The target is an archaeal YokE-like PH domain-containing protein, possibly a single domain of it.

Target sequence: MVEKEIMLACVPKAWYKLDEWFLFFTNKRAIAVKFMAWKSAMGGVVGLVGMHSDEQERKRIMTIQDPNYLLPKKGTFTIDYDGANEIFFKKALMGAKIIFTCSDGNKFTFAIDDKNYFNQAMAAVGPVLGSKLVTKK

Starting minibinder sequence: NEMKRVVDAIEDESIEILRDEGEDELMEVFEEFVDENSNRFSREALRKALRKLYDRVLEEVQQ

Predicted starting complex, target first:
Amino acid sequence: MVEKEIMLACVPKAWYKLDEWFLFFTNKRAIAVKFMAWKSAMGGVVGLVGMHSDEQERKRIMTIQDPNYLLPKKGTFTIDYDGANEIFFKKALMGAKIIFTCSDGNKFTFAIDDKNYFNQAMAAVGPVLGSKLVTKK
Amino acid sequence: NEMKRVVDAIEDESIEILRDEGEDELMEVFEEFVDENSNRFSREALRKALRKLYDRVLEEVQQ
């Protein structure tokens, strides 16, 4: 029986390649969801004449608990923890970064302006990531 | 506007970095630029301006 994947944390406004993403952490992987692509895909479902602020939509997205609901092919990607050598939660004076260094040579860097979400994610995923979680270099 | 002028001033350097070092290096330079200028301009405004710059830079490099 396959163990159920559960959502542990969500970092909104995670900046990757100058675009706004949500960075979800499950017990098995990180899931990156591009906000603009999400809005484009959901526009036909919600109705374009309805009033939705971006902030209301961000709050709705942050409540998603089923990782499989996040996985439209467009505007998402995943980073399996098994394929990551190091996940560096880097604090800086002016901001914070979450840096995935993967065994296949790929590197993913997310800039996080809101340190509260950064700290919450670090605390939530620490037990699952174990020695892969790095906070100092 | 002054932010646009500041961002546009790095266009030639950005072209050279993308051509010579690639996208990952340019994105690192852009986030350093955001950090260095965040006391003058909002980070989101800087990133929006840098996105527009990147689109022009990419078009130039791909010619």
């Amino acid at each position: 029986m396959v163990e159920k994947e559960i959502m542990l944390a969500c970092v909104p406004k995670a900046w990757y390649k100058l675009d706004e993403w949500f960075l979800f952490f499950t017990n098995k992987r990180a899931i990156a969801v591009k906000f603009m692509a999400w809005k484009s895909a959901m526009g036909g479902v919600v109705g374009l004449v309805g009033m939705h602020s971006d902030e209301q939509e961000r709050k709705r997205i942050m409540t998603i608990q089923d990782p499989n609901y996040l996985l439209p092919k467009k505007g998402t990607f995943t980073i399996d923890y098994d394929g990551a050598n190091e996940i560096f939660f880097k604090k800086a004076l002016m901001g914070a970064k979450i840096i995935f260094t993967c065994s296949d040579g790929n590197k993913f860097t997310f800039a996080i302006d809101d340190k509260n979400y950064f700290n919450q994610a670090m605390a939530a995923v620490g037990p699952v990531l174990g020695s892969k979680l790095v906070t100092k270099k | 506007n002054e932010m646009k002028r500041v961002v546009d001033a790095i266009e030639d350097e950005s072209i050279e970095i993308l051509r010579d070092e690639g996208e990952d290096e340019l994105m690192e330079v852009f986030e350093e630029f955001v950090d260095e200028n965040s006391n003058r301009f909002s980070r989101e405004a800087l990133r929006k301006a840098l996105r527009k710059l990147y689109d022009r830079v990419l078009e130039e490099v791909q010619q």

All structures and outcomes here are computed predictions, and none has been tested experimentally.

The first mutant combines Asp35→Glu and Arg47→Ala in the binder and is predicted to impair binding severely. In the starting design, Asp35 on helix 2 forms a salt bridge with target Lys97, while Arg47 on helix 3 rests on target Trp15 and Leu18 and pairs with Asp113. The mutant cannot be placed reliably. Glutamate keeps its charge, whereas alanine gives up both charge and bulk, making position 47 the likelier cause. The starting design remains the current lead.

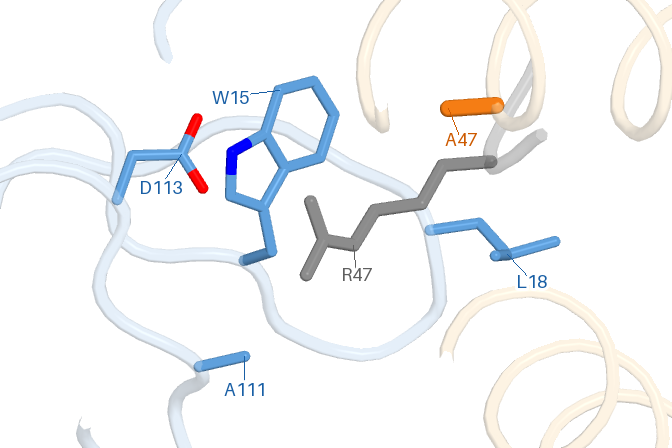
Arg47→Ala near target Trp15, Leu18, Ala111 and Asp113, with the old side chain gray, the new one orange and target residues blue. These views use one predicted model apiece and draw its polar contacts as dashes; a bond that most other predictions lack is treated as absent in the text.

Glu23→Ala with Arg51→Leu is predicted to impair binding. Glu23, on helix 2, lies against target Lys17 and pairs with its charge; alanine makes no stable contact. Arg51, on helix 3, hydrogen-bonds to the target's Lys17 backbone and bridges to Asp19, whereas leucine only touches Leu18. One hydrophobic contact apparently cannot repay these polar losses.

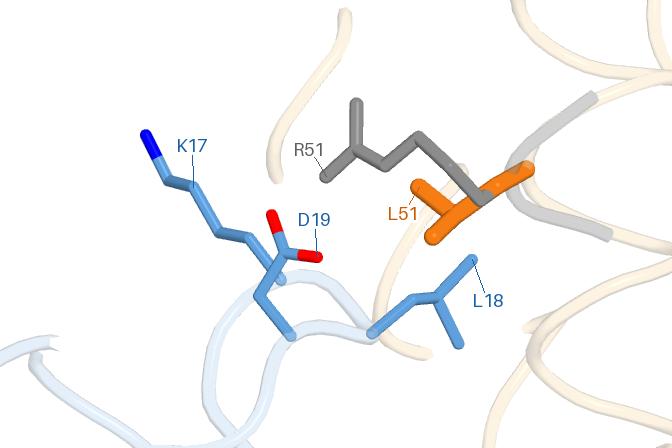
Arg51→Leu beside target Lys17, Leu18 and Asp19.

For Met27→Glu with Leu50→Phe, the prediction is a large impairment. Met27, on helix 2, covers target Lys17 and Leu18, but glutamate retains only Lys17. On helix 3, phenylalanine merely grazes the target leucine that Leu50 contacted. Binder Asp24 gains a salt bridge to target Lys17, yet Asp35 loses target Lys97 and Arg47 leaves Leu18. Poorer burial of that leucine may contribute.

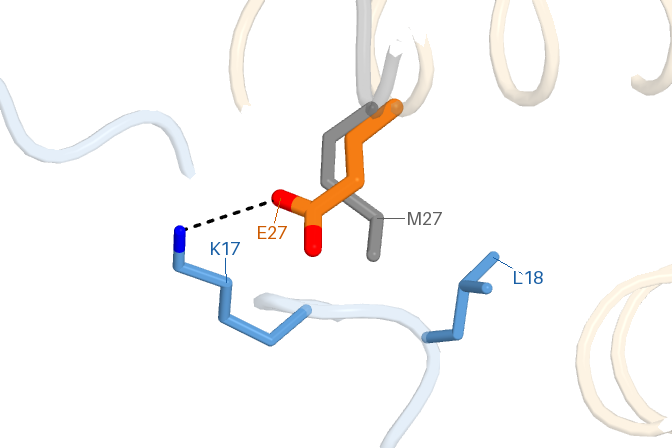
Met27→Glu beside target Lys17 and Leu18.

Glu23→Ile and Asp24→Arg together are predicted to impair binding sharply. No dependable bound arrangement emerges. Glu23 had paired with target Lys17, which Asp24 only brushed. Removing two acids and adding a positive charge probably suits this lysine-bearing surface poorly.

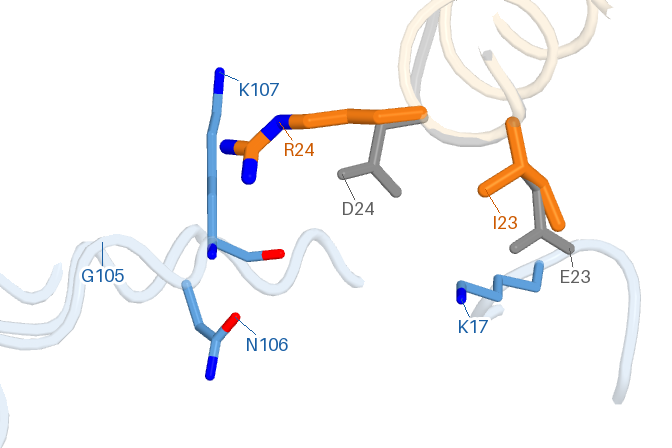
Glu23→Ile and Asp24→Arg, overlaid on the earlier pose, with target Lys17, Gly105, Asn106 and Lys107.

A large loss of binding is predicted for Met27→Tyr with Arg43→Ala. Tyrosine keeps methionine's contacts with target Lys17 and Leu18, although binder Glu23 no longer lies against Lys17. Arg43, on helix 3, hydrogen-bonds to the target's Met94 backbone and both touches and pairs with Asp113. Alanine does none of this, so the missing arginine is the more plausible cause.

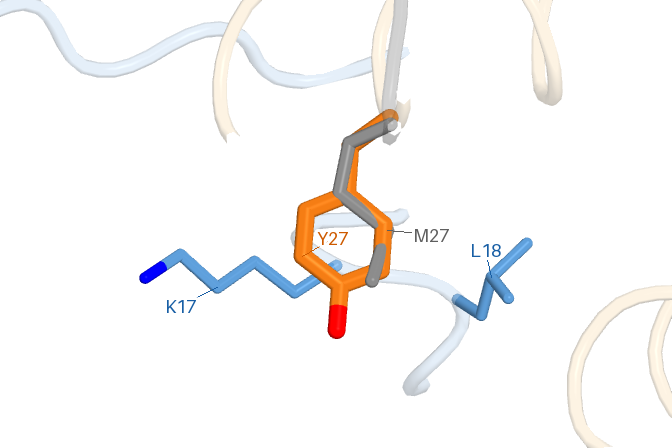
Met27→Tyr beside target Lys17 and Leu18.

The mutant carrying Asp35→Tyr and Glu44→Lys is expected to impair binding. Tyr35 trades the salt bridge with target Lys97 for contact with Met94. On helix 3, Glu44 had paired with target Lys13 and leaned on Trp15; lysine holds neither, and its charge may be repelled by Lys13. Binder Arg43 also stops packing against target Asp113.

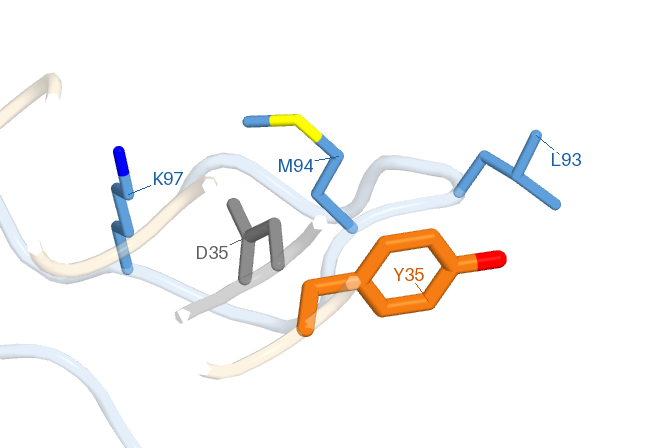
Asp35→Tyr near target Leu93, Met94 and Lys97.

Asn1→Ser with Arg51→Lys is predicted to improve binding. Position 1, at the binder's N terminus, has no lasting target contact in either form. Lys51 preserves the salt bridge with target Asp19 but drops arginine's hydrogen bond to the Lys17 backbone, suggesting that this bond is dispensable. These contacts do not explain the gain. Both mutations are carried forward in what is now the current lead.

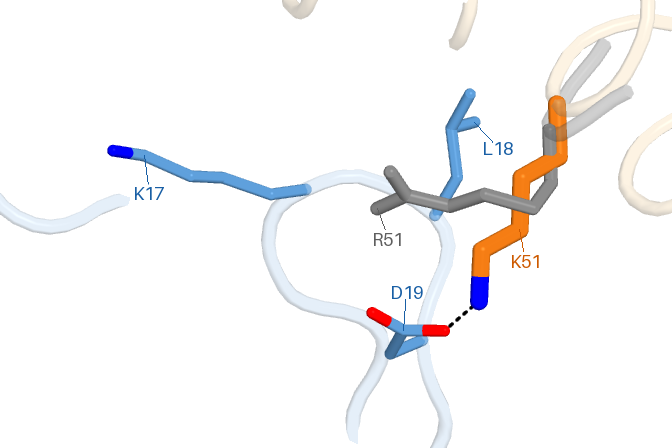
Arg51→Lys beside target Lys17, Leu18 and Asp19.

Introducing Asp24→Val and Glu28→Arg on helix 2 is predicted to impair binding greatly. In the current lead, Glu28 forms a salt bridge with target Lys107, and Asp24 skims Lys17 and Lys107. Neither replacement stays in contact. Charge reversal opposite a lysine is a likely reason, perhaps compounded by losing the nearby aspartate.

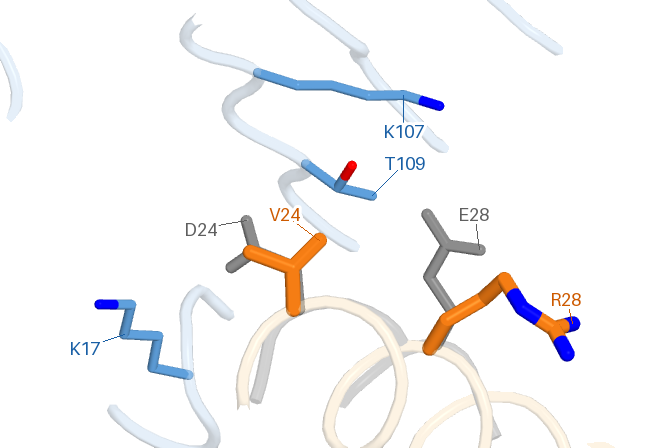
Glu28→Arg and Asp24→Val near target Lys17, Lys107 and Thr109.

Pairing Glu23→Val with Arg47→Asn gives a severe predicted impairment. Valine loses target Lys17, while asparagine still touches target Trp15 and Leu18 but forms no salt bridge with Asp113. The binder shifts: its Glu28 and Glu31 leave target Lys107 and Ala111, respectively, its Arg43 meets target Trp15, and its Glu44 approaches the like-charged target Glu20. The two lost charges may help hold the helices in register.

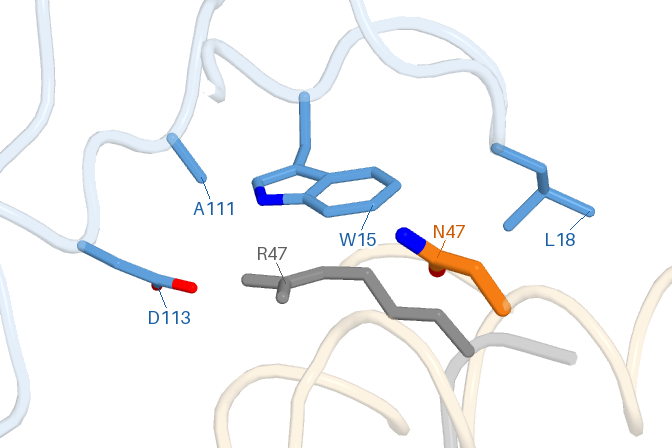
Arg47→Asn near target Trp15, Leu18, Ala111 and Asp113.

Glu23→Trp with Leu50→Phe is predicted to impair binding heavily. Trp23 still lies along target Lys17, and Phe50 still meets target Leu18, so the evident loss is Glu23's salt bridge. Aromatic bulk seems a poor substitute for that charge, although the larger ring at position 50 could also be responsible.

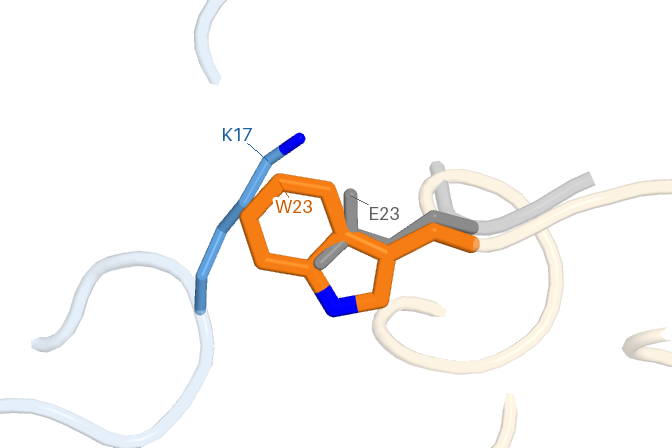
Glu23→Trp beside target Lys17.

With Glu31→Gln and Arg43→Met, predicted binding is greatly impaired. Glu31, on helix 2, sits against target Ala111, whereas glutamine makes only glancing contacts with target Trp15, Lys97, Thr109 and Ala111. Methionine hardly reaches target Met94 and Asp113 and cannot reproduce arginine's hydrogen bond or salt bridge. Length alone appears insufficient at position 43, though both mutations loosen the interface.

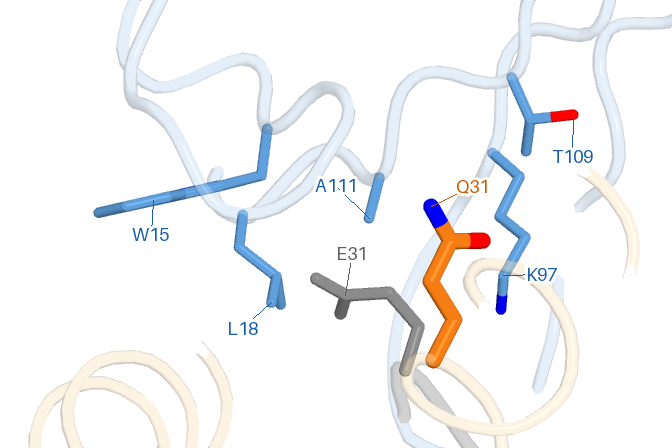
Glu31→Gln among target Trp15, Leu18, Lys97, Thr109 and Ala111.

Arg40→Gln with Gln62→Ala is predicted to leave binding essentially unchanged. These positions, on helices 2 and 3, make no persistent target contact before or after mutation, which probably explains the tolerance. The current lead is retained.

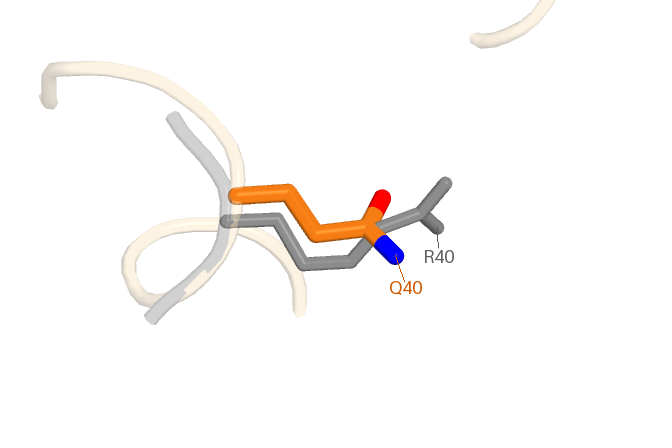
Arg40→Gln, with no target residue near enough to draw.

A major impairment is predicted for Arg47→Gln with Leu50→Phe. Both original side chains contact target Leu18, and the arginine also engages Trp15 and Asp113. The mutant's placement is too uncertain to assign contacts. Neutral glutamine cannot replace the salt bridge, but Phe50 has also appeared only in strongly impaired mutants, so either may contribute.

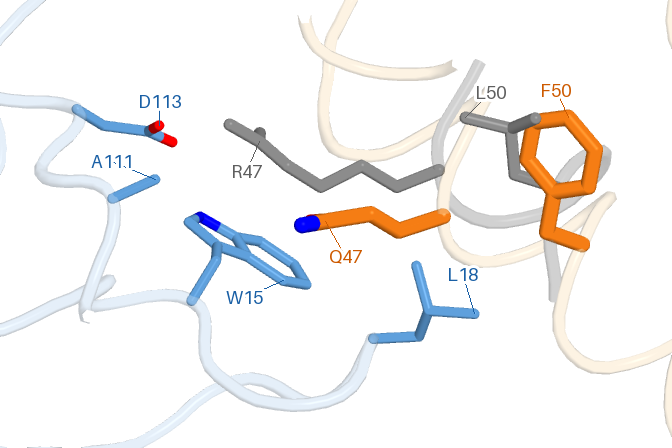
Arg47→Gln and Leu50→Phe near target Trp15, Leu18, Ala111 and Asp113.

Combining Met27→Tyr and Glu28→Asp is predicted to improve binding. Tyrosine again covers target Lys17 and Leu18, and the shorter aspartate keeps the salt bridge with target Lys107. Binder Glu23 and Leu50 cease packing against target Lys17 and Leu18, respectively. The ring may offer a broader nonpolar surface, but the contacts do not show which mutation helps. Tyr27's earlier poor showing thus more likely reflects its partner, Arg43→Ala. This mutant, with both mutations, becomes the current lead.

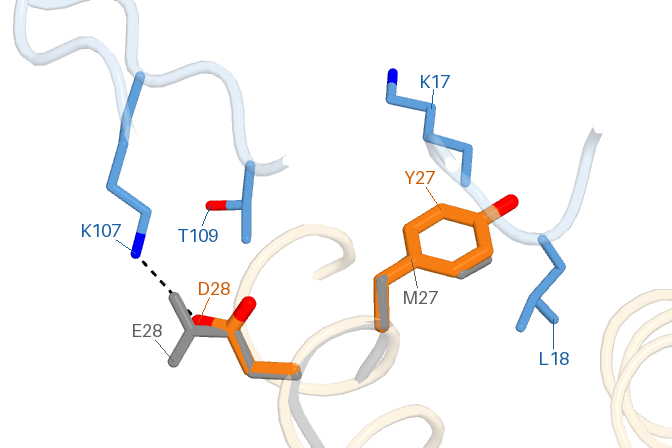
Met27→Tyr and Glu28→Asp near target Lys17, Leu18, Lys107 and Thr109.

Phe30→His with Glu32→Asp, both on helix 2, is expected to impair binding. Phe30 rests on target Leu18, which the smaller, more polar histidine scarcely touches. Asp32 maintains Glu32's salt bridge with target Lys97, while binder Glu44 loses target Lys13 and Trp15. Reduced hydrophobic cover of Leu18 is a reasonable explanation.

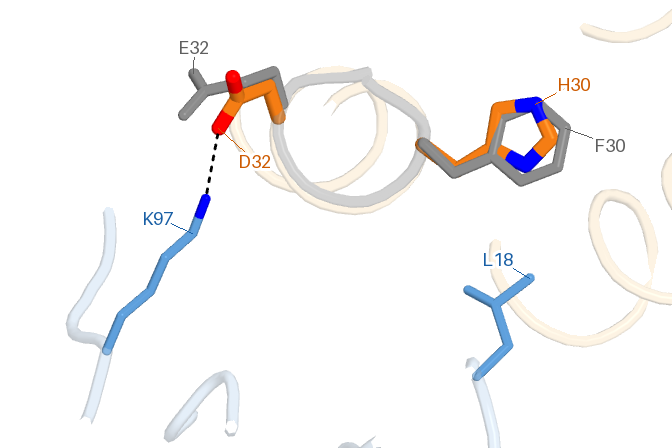
Glu32→Asp and Phe30→His near target Leu18 and Lys97.

The mutations Tyr27→Ala and Arg47→Glu are predicted to impair binding drastically. No reliable complex is obtained. Alanine is probably too small to cover target Lys17 and Leu18 as tyrosine did, and glutamate would bring a like charge to target Asp113, the arginine's former partner.

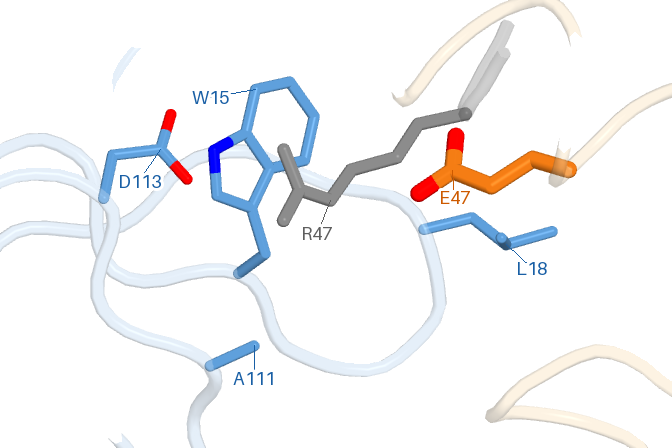
Arg47→Glu near target Trp15, Leu18, Ala111 and Asp113.

Tyr27→Arg with Glu44→Ser brings a large predicted impairment. Here too the binder's position is unresolved. Arginine would put a positive charge where the ring met target Lys17 and Leu18, and short, neutral serine is unlikely to replace Glu44's contacts with target Lys13 and Trp15.

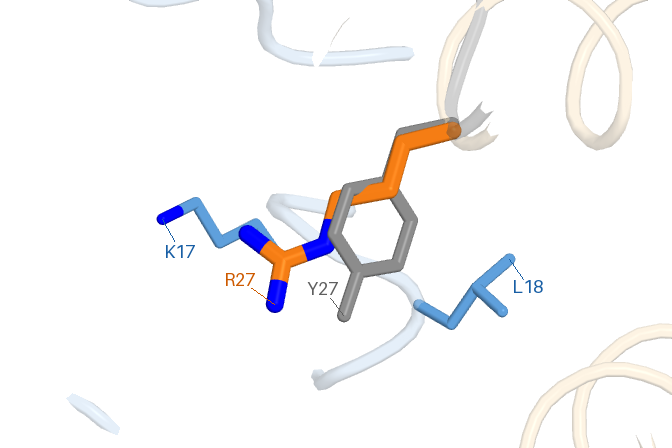
Tyr27→Arg, overlaid on the earlier pose, with target Lys17 and Leu18.

No appreciable change in binding is predicted for Asp20→Asn with Glu36→Gln. Neither binder position, on helix 1 or helix 2, holds a target contact as acid or amide. Negative charge therefore seems to matter mainly where it faces a partner. The current lead stays in place.

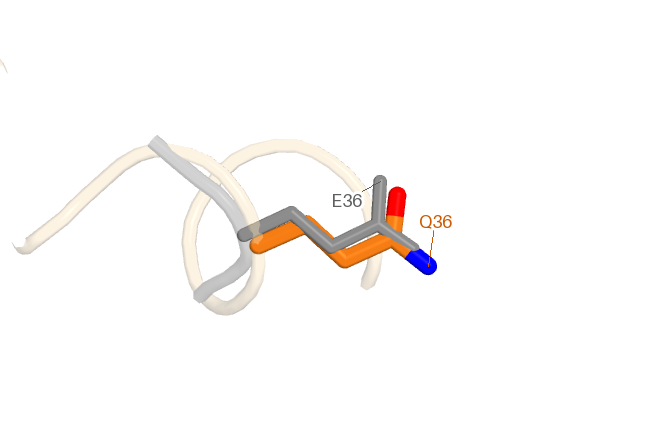
Glu36→Gln, with no target residue close enough to show.

The best design overall carries Asn1→Ser, Met27→Tyr, Glu28→Asp and Arg51→Lys. It is predicted to improve binding greatly over the starting design, and its interface is modelled with confidence.

Final minibinder sequence: SEMKRVVDAIEDESIEILRDEGEDELYDVFEEFVDENSNRFSREALRKALKKLYDRVLEEVQQ

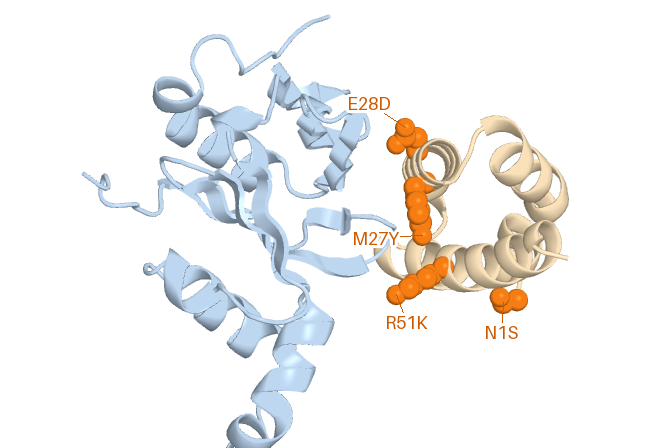
The final complex, with the target pale blue, the binder pale orange and side chains that differ from the start as orange spheres.

Although every mutation was assessed in a pair, the predictions consistently favor hydrophobic cover of target Leu18 surrounded by complementary charges. On binder helix 2, they favor tyrosine at 27 over target Lys17 and Leu18, phenylalanine at 30 against Leu18, and glutamate at 31 against Ala111. Acids face the target's lysines: binder position 23 pairs with Lys17, 28 with Lys107, and 32 and 35 with Lys97.

On helix 3, the predictions favor arginines at 43 and 47, both paired with target Asp113, the first also bonding to the Met94 backbone and the second resting on Trp15 and Leu18. Binder Glu44 suits target Lys13 and Trp15, and a positive residue at 51, lysine in the best design, suits target Asp19. The predictions disfavor replacing either arginine, neutralizing or reversing the paired acids, placing small or charged residues at 27, and introducing histidine at 30 or phenylalanine at 50. Binder positions 20, 36, 40 and 62 appear to tolerate the substitutions tried.